The target, a muconolactone isomerase domain-containing protein from Actinomycetota: MEFLVLSERDLVNFSLADFEPYIPGETNTIRRLYGEGKVRNIWLRGDTRGVCFILEAQDAAEAQAIIDALPLAQAKMSSFQLIPLNPYGGFAQQQ

The starting design, an 83-residue minibinder: GEENMKESKFVFEFGFDQVDVNYGDKFVMAVMRSQEDPDKYVAYIFPVDKPNEFEKYKIEKDTIEEAVEEGKKYLLEFVKENQ

The site centers on a helical stretch of the target from L16 to R32, with P71 nearby. Along it lie the target's acidic E20, the nonpolar rings of P21 and P24, and the basic R31 and R32. The binder faces this surface with four strands and their loops.

All structures and outcomes here are computed predictions, and none has been measured. Each variant makes one or more swaps in the best design so far. Residues belong to the binder unless marked as the target's.

## Variant 1: D17P

Problem: If we introduce D17P, should we expect the binder to improve?

Solution: No, expect a steep decline. D17, in strand 2, has no stable contact with the target, yet the variant has no reliable bound pose. Proline restricts the backbone and lacks an amide hydrogen, so it may distort the strand.

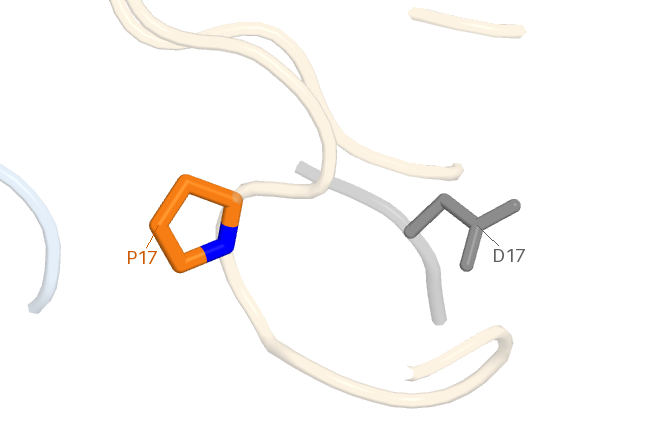
D17P, with no target residue close enough to draw; close-ups show old side chains in gray, new ones in orange and target residues in blue. The close-ups each come from a single predicted structure, whose polar contacts are dashed; the text counts only contacts that most of the models share.

## Variant 2: F10W, Q18N, N22H, V48E

Problem: Would you expect F10W, Q18N, N22H and V48E to help the binder engage the target?

Solution: No, they should hinder it badly. F10 and V48 start out against target R31 and R32, respectively, while Q18 and N22 only graze the site. The variant cannot be placed with confidence, and no single swap can be blamed.

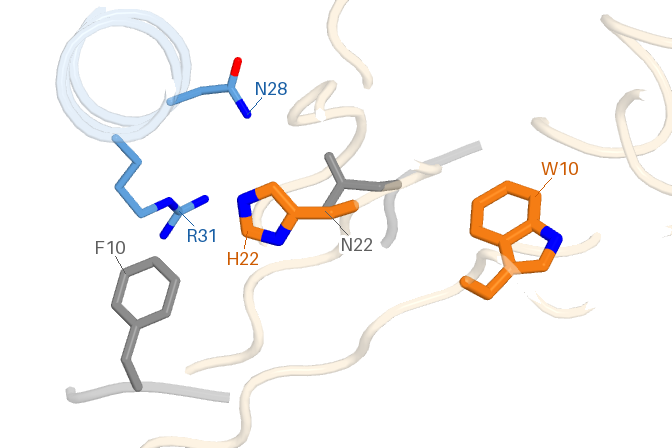
N22H and F10W with target N28 and R31.

## Variant 3: V28L

Problem: Can you tell whether V28L damages the interface?

Solution: Yes, binding likely suffers greatly. V28, in strand 3, only brushes target N28, so contacts do not explain why leucine leaves the pose uncertain.

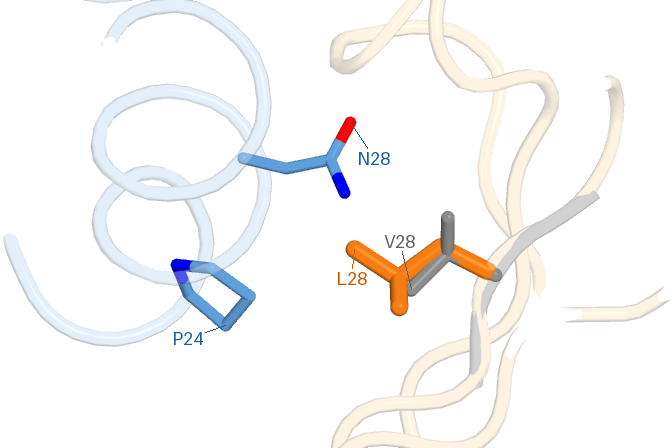
V28L with target P24 and N28.

## Variant 4: V28D, A30Q, Q35R, F46A

Problem: Do V28D, A30Q, Q35R and F46A reduce affinity?

Solution: Yes, predicted affinity drops sharply, and no dependable pose emerges. A30 and F46 normally meet target P24, and Q35 rests on target E20. Crowding position 30, removing the ring at 46 or adding charge could each contribute.

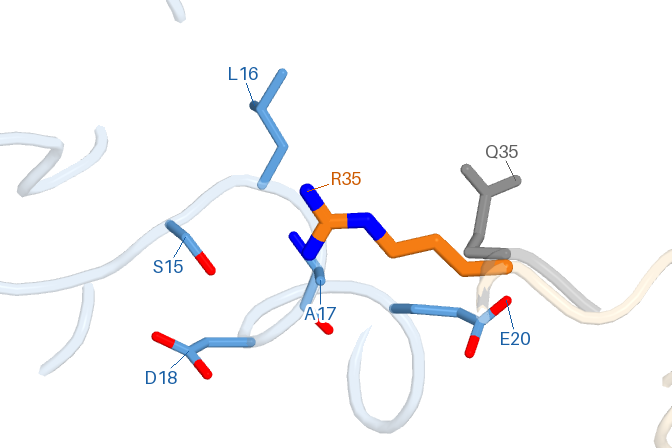
Q35R with target L16, A17 and E20.

## Variant 5: E13I, F14Y, R33K, F54Y

Problem: Are E13I, F14Y, R33K and F54Y likely to hurt the interaction?

Solution: Yes, they likely hurt it badly. Of the four original residues, only F54 is well seated, on target P21 and Y22. An added hydroxyl might fit poorly there, but with four swaps and no trustworthy pose, the cause stays open.

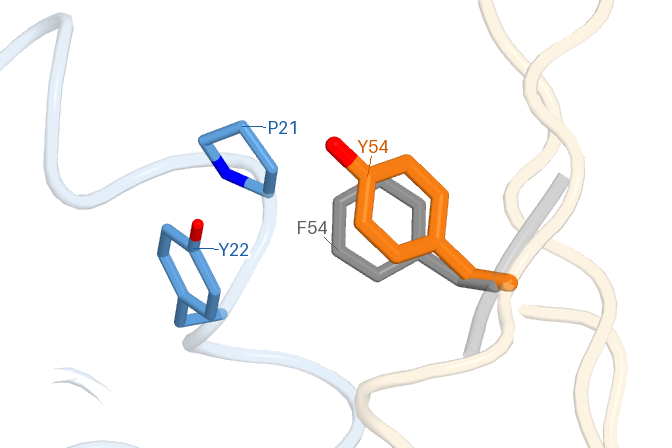
F54Y with target P21 and Y22.

## Variant 6: N52W

Problem: Is N52W expected to enhance or reduce affinity?

Solution: It is expected to reduce it greatly. Loop residue N52 nestles against target Y22 and P71 and hydrogen-bonds to that proline's backbone. Tryptophan gives no settled pose, probably because its large ring cannot reproduce the small amide's fit.

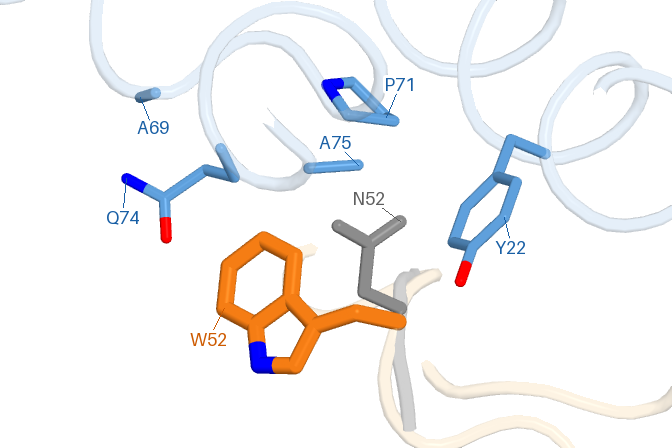
N52W with target Y22, P71 and Q74.

## Variant 7: A30G

Problem: If we introduce A30G, should we expect an improvement?

Solution: Yes, a large one is expected. The methyl of A30, in strand 3, presses on target P24, whereas glycine hardly reaches it. Meanwhile Q18 gains a hydrogen bond to target T27, and V28 settles onto target N28. Removing the methyl plausibly lets the sheet sit better against the helix. A30G is carried forward in the best design so far.

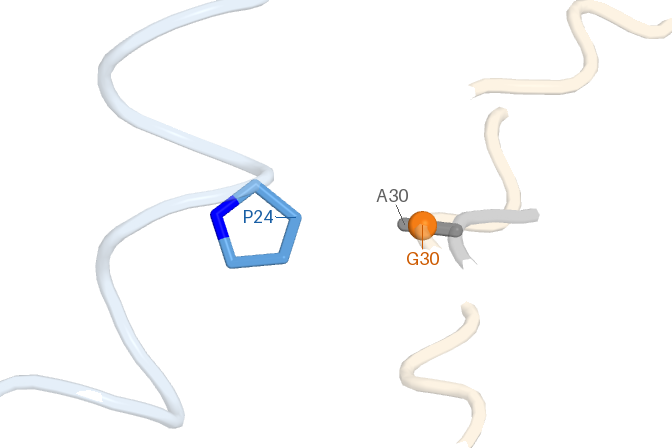
A30G with target P24.

## Variant 8: F12R, V28I, R33Y, V42N

Problem: Would you expect F12R, V28I, R33Y and V42N to help engagement?

Solution: No, they should hinder it severely. Only V28, on target N28, has a firm contact beforehand, and no clear pose remains afterward. Polar replacements for F12 and V42 might unsettle their strands, though neither is tested alone.

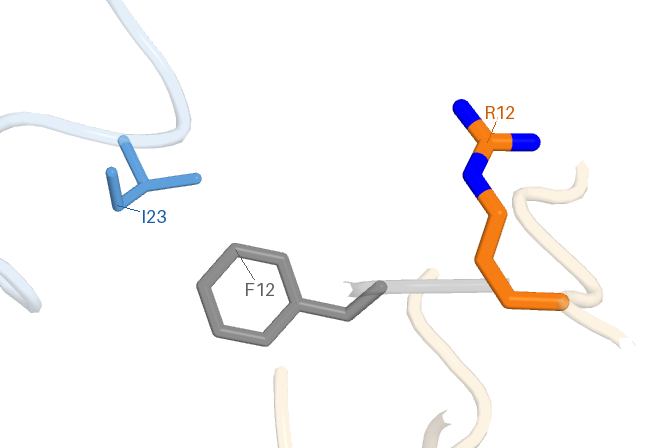
F12R with target I23.

## Variant 9: F46N

Problem: Does F46N damage the interface?

Solution: Yes, binding likely suffers. F46, in strand 4, covers target P24, G25 and N28, where the glycine presumably leaves room for a broad ring. Asparagine only skims the surface. Y44 also loses its packing on target P24, and N52 its hydrogen bond to target P71. New contacts with target T27 and R31 apparently cannot compensate.

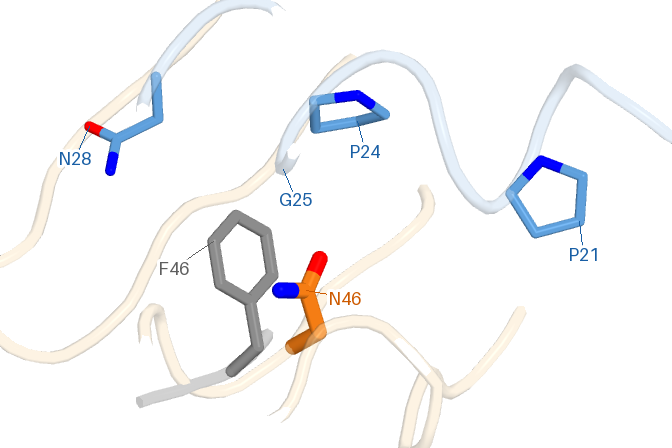
F46N with target P21, P24, G25 and N28.

## Variant 10: Y44H

Problem: Does Y44H reduce affinity for the target?

Solution: Yes, predicted affinity falls steeply. Y44, in strand 4, hydrogen-bonds to target E20 and lies across target E20, P21 and P24. Histidine yields no reliable pose, perhaps being too short and polar to do both jobs.

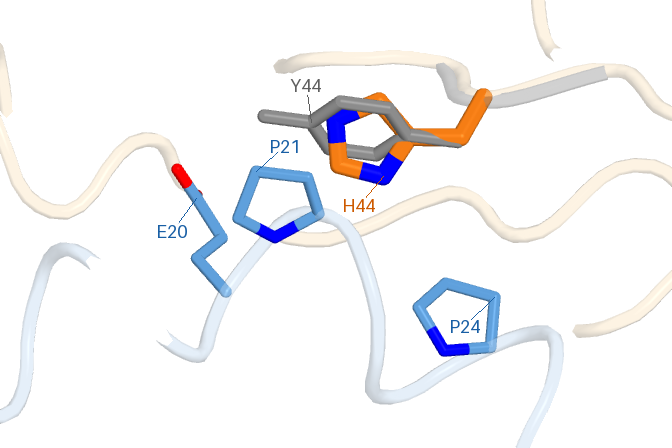
Y44H with target E20, P21 and P24.

## Variant 11: E13Y, F14Y, D20G, F46I

Problem: Could you tell me whether E13Y, F14Y, D20G and F46I hurt the interaction?

Solution: Yes, they likely do serious harm. The swaps remove the acids that pair E13 with target R9 and D20 with target R31, along with the F46 ring, and alter F14 beside target R49. Any of these could explain why the pose becomes uncertain.

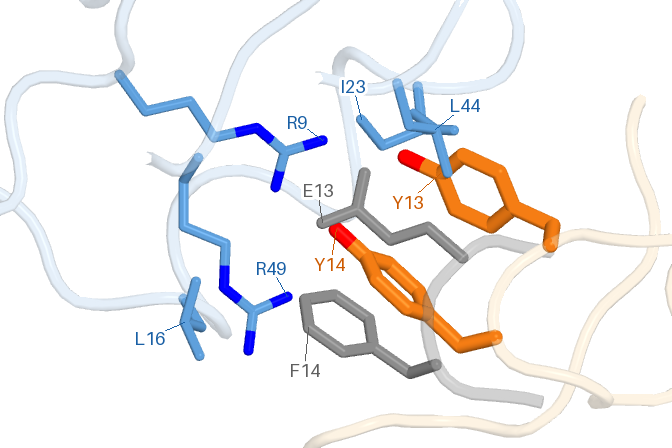
E13Y and F14Y with target R9, L16, I23 and R49.

## Variant 12: S8D, E13I, V28M, V48E

Problem: Are S8D, E13I, V28M and V48E expected to enhance or reduce affinity?

Solution: They are expected to do neither. Position 13 trades its salt bridge with target R9 for packing on target R31, and M28 keeps the contact with target N28, which F46 loses. D8 has no steady partner, and E48 only grazes target N28 and R32. Gains and losses may cancel, and the swaps are not kept.

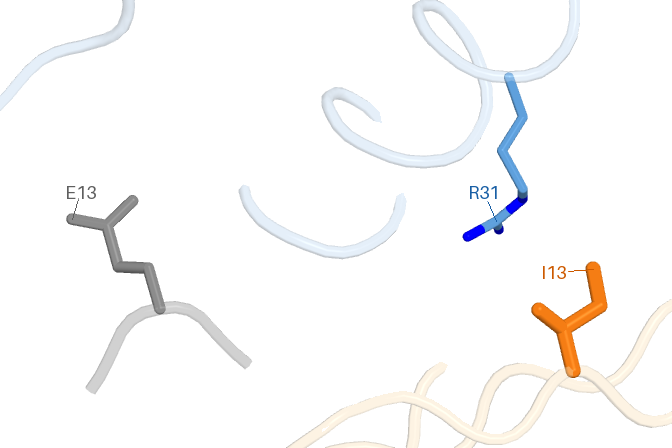
E13I with target R31.

## Variant 13: V48E

Problem: If we introduce V48E alone, should the binder improve?

Solution: No, expect no meaningful change. This loop position gives up packing against target R32 for a hydrogen bond to target N28, seemingly an even trade. No salt bridge appears despite the nearby arginine. V48 stays.

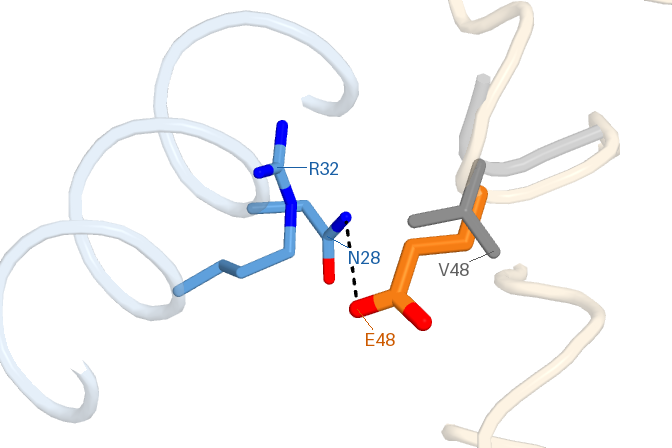
V48E with target N28 and R32.

## Variant 14: N52V

Problem: Would you expect N52V to help the binder engage?

Solution: No, it should strongly hinder engagement. Valine is close to asparagine in size, but its side chain cannot hydrogen-bond to the backbone of target P71. It gives no convincing pose, which suggests that compactness alone is not enough here.

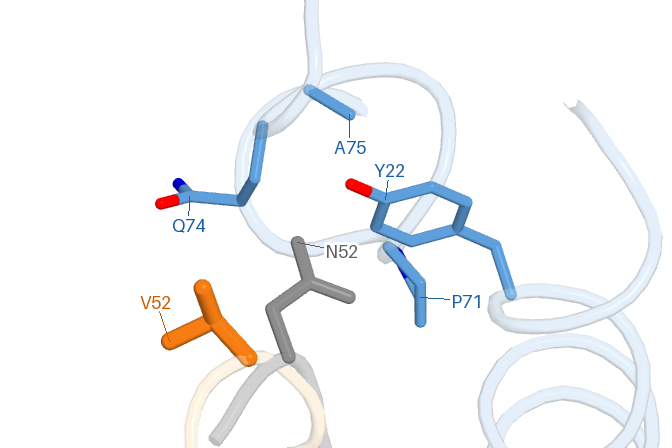
N52V with target Y22, P71, Q74 and A75.

## Variant 15: N52F

Problem: Can you tell whether N52F damages the interface?

Solution: Yes, binding likely suffers heavily. An aromatic ring might seem a good partner for target Y22 and P71, but the binder again cannot be placed reliably. As with tryptophan and valine, the loss of asparagine's well-positioned amide is a plausible cause.

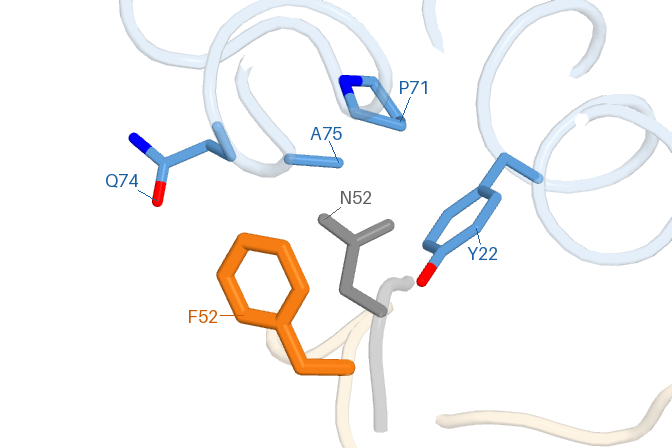
N52F with target Y22, P71, Q74 and A75.

## Variant 16: E13D, D20Q, Q35R, N52E

Problem: Do E13D, D20Q, Q35R and N52E reduce affinity?

Solution: Yes, modelled affinity drops a long way, and the pose is unresolved. D20Q removes the charge paired with target R31, and N52E the hydrogen-bond donor for target P71. The other swaps alter residues touching target R9, A17 and E20, so the blame cannot be divided.

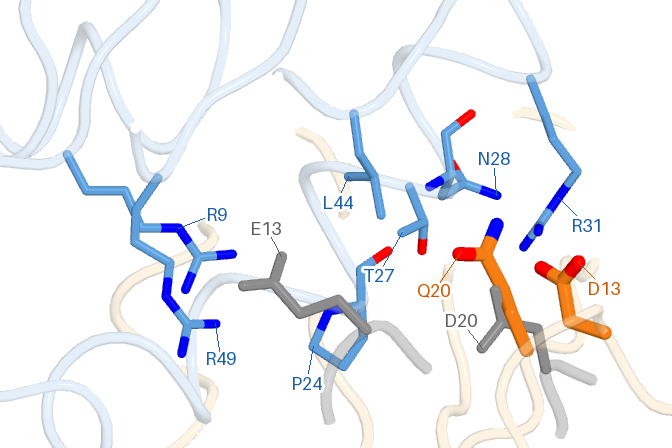
D20Q and E13D with target R9, T27, R31 and R49.

## Variant 17: F10H, F12N, N22T, Q35F

Problem: Are F10H, F12N, N22T and Q35F likely to hurt the interaction?

Solution: No, they are predicted to help a great deal. Loop residue F35 keeps glutamine's contacts with target A17 and E20, including a backbone hydrogen bond to the latter, and also reaches target L16 and I23. N12 meets target I23, where F12 had no steady contact. Elsewhere, F14 gains packing on target F19, E36 on target A17 and V42 on target E20.

In exchange, H10 largely lets go of target T27 and R31, T22 lacks the old hydrogen bond to target N28, and Q18 loses its bond to target T27. Covering the target's hydrophobic patch plausibly outweighs these losses, though no swap earns the credit alone. All four join A30G in the best design so far.

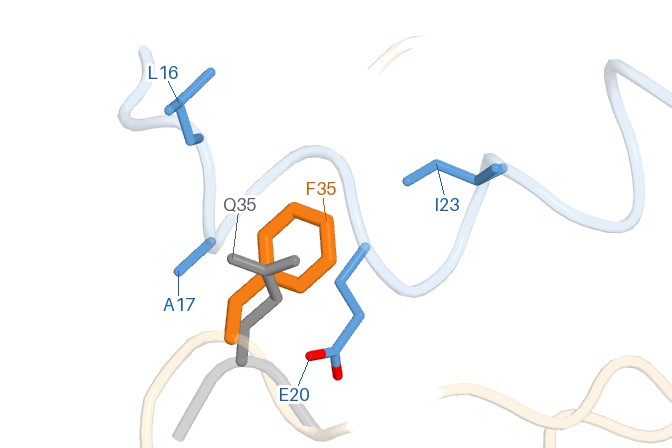
Q35F with target L16, A17, E20 and I23.

## Variant 18: F14R, F35D, Y44F, D49S

Problem: Are F14R, F35D, Y44F and D49S expected to enhance or reduce affinity?

Solution: They are expected to reduce it sharply. Position 14 leaves target L16, F19 and I23 for a salt bridge with target E20, and D35 scarcely reaches the helix. F44 lacks the hydroxyl that bonds to target E20 and retains only target P21, while S49 loses a faint touch on target R32. The new salt bridge seems a poor return for so much lost packing.

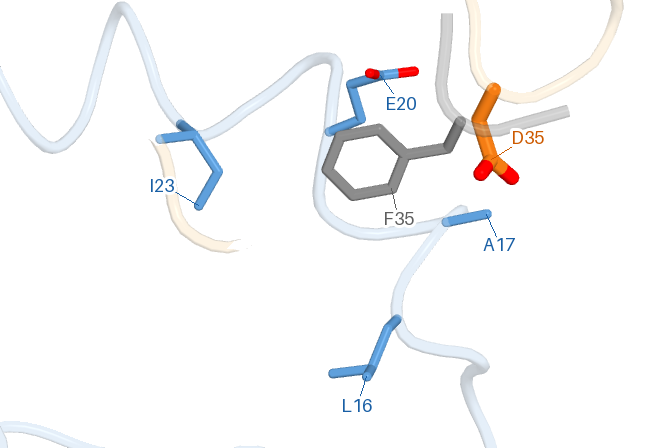
F35D with target L16, A17, E20 and I23.

## Variant 19: F35Y

Problem: If we introduce F35Y, should we expect the binder to improve?

Solution: No, expect little change. Tyrosine keeps target L16 and A17 and the backbone hydrogen bond, but no longer packs against target E20 or I23. N12 and V42 lose contacts too, and F14 exchanges target F19 for target E20. Either ring appears acceptable, and F35 stays.

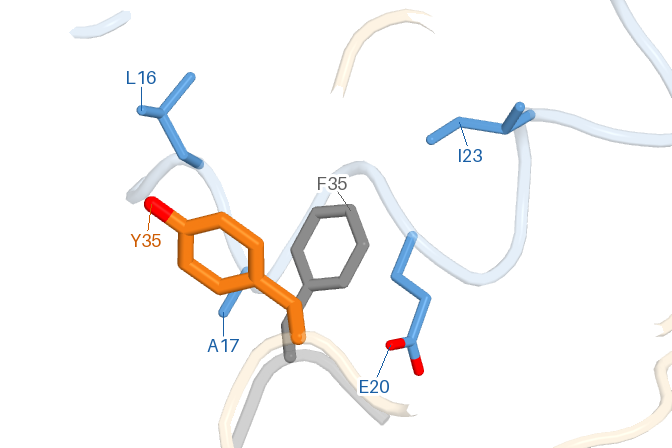
F35Y with target L16, A17, E20 and I23.

## What this target wants

The best design overall carries F10H, F12N, N22T, A30G and Q35F. It is predicted to be far better than the start, with a confidently modelled interface.

Its sequence: GEENMKESKHVNEFGFDQVDVTYGDKFVMGVMRSFEDPDKYVAYIFPVDKPNEFEKYKIEKDTIEEAVEEGKKYLLEFVKENQ

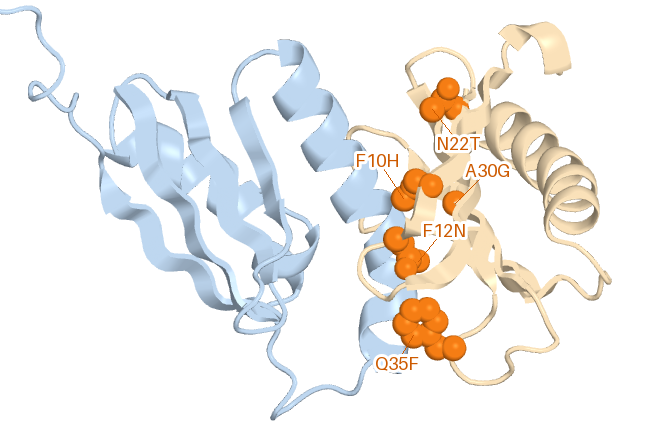
The whole final complex, with the target in pale blue, the binder in pale orange and side chains that differ from the start as orange spheres.

The predictions favor aromatic side chains along the target's helical stretch. Single swaps support tyrosine at 44, bonding to target E20 while covering target P21 and P24, and phenylalanine at 46, over target P24, G25 and N28. They also favor glycine at 30, opposite target P24, and asparagine at 52, bonding to the backbone of target P71.

The hydrophobic patch at target L16, F19 and I23 appears to suit phenylalanine at 14 and either phenylalanine or tyrosine at 35, although much of that evidence comes from grouped swaps. Position 48 accepts valine or glutamate, and the E13 salt bridge seems replaceable.

The predictions argue against proline at 17, leucine at 28 (tested only alongside A30), smaller polar residues at 44 or 46, and hydrophobic replacements at 52. More tentatively, they disfavor charged side chains in place of the rings at 14 and 35.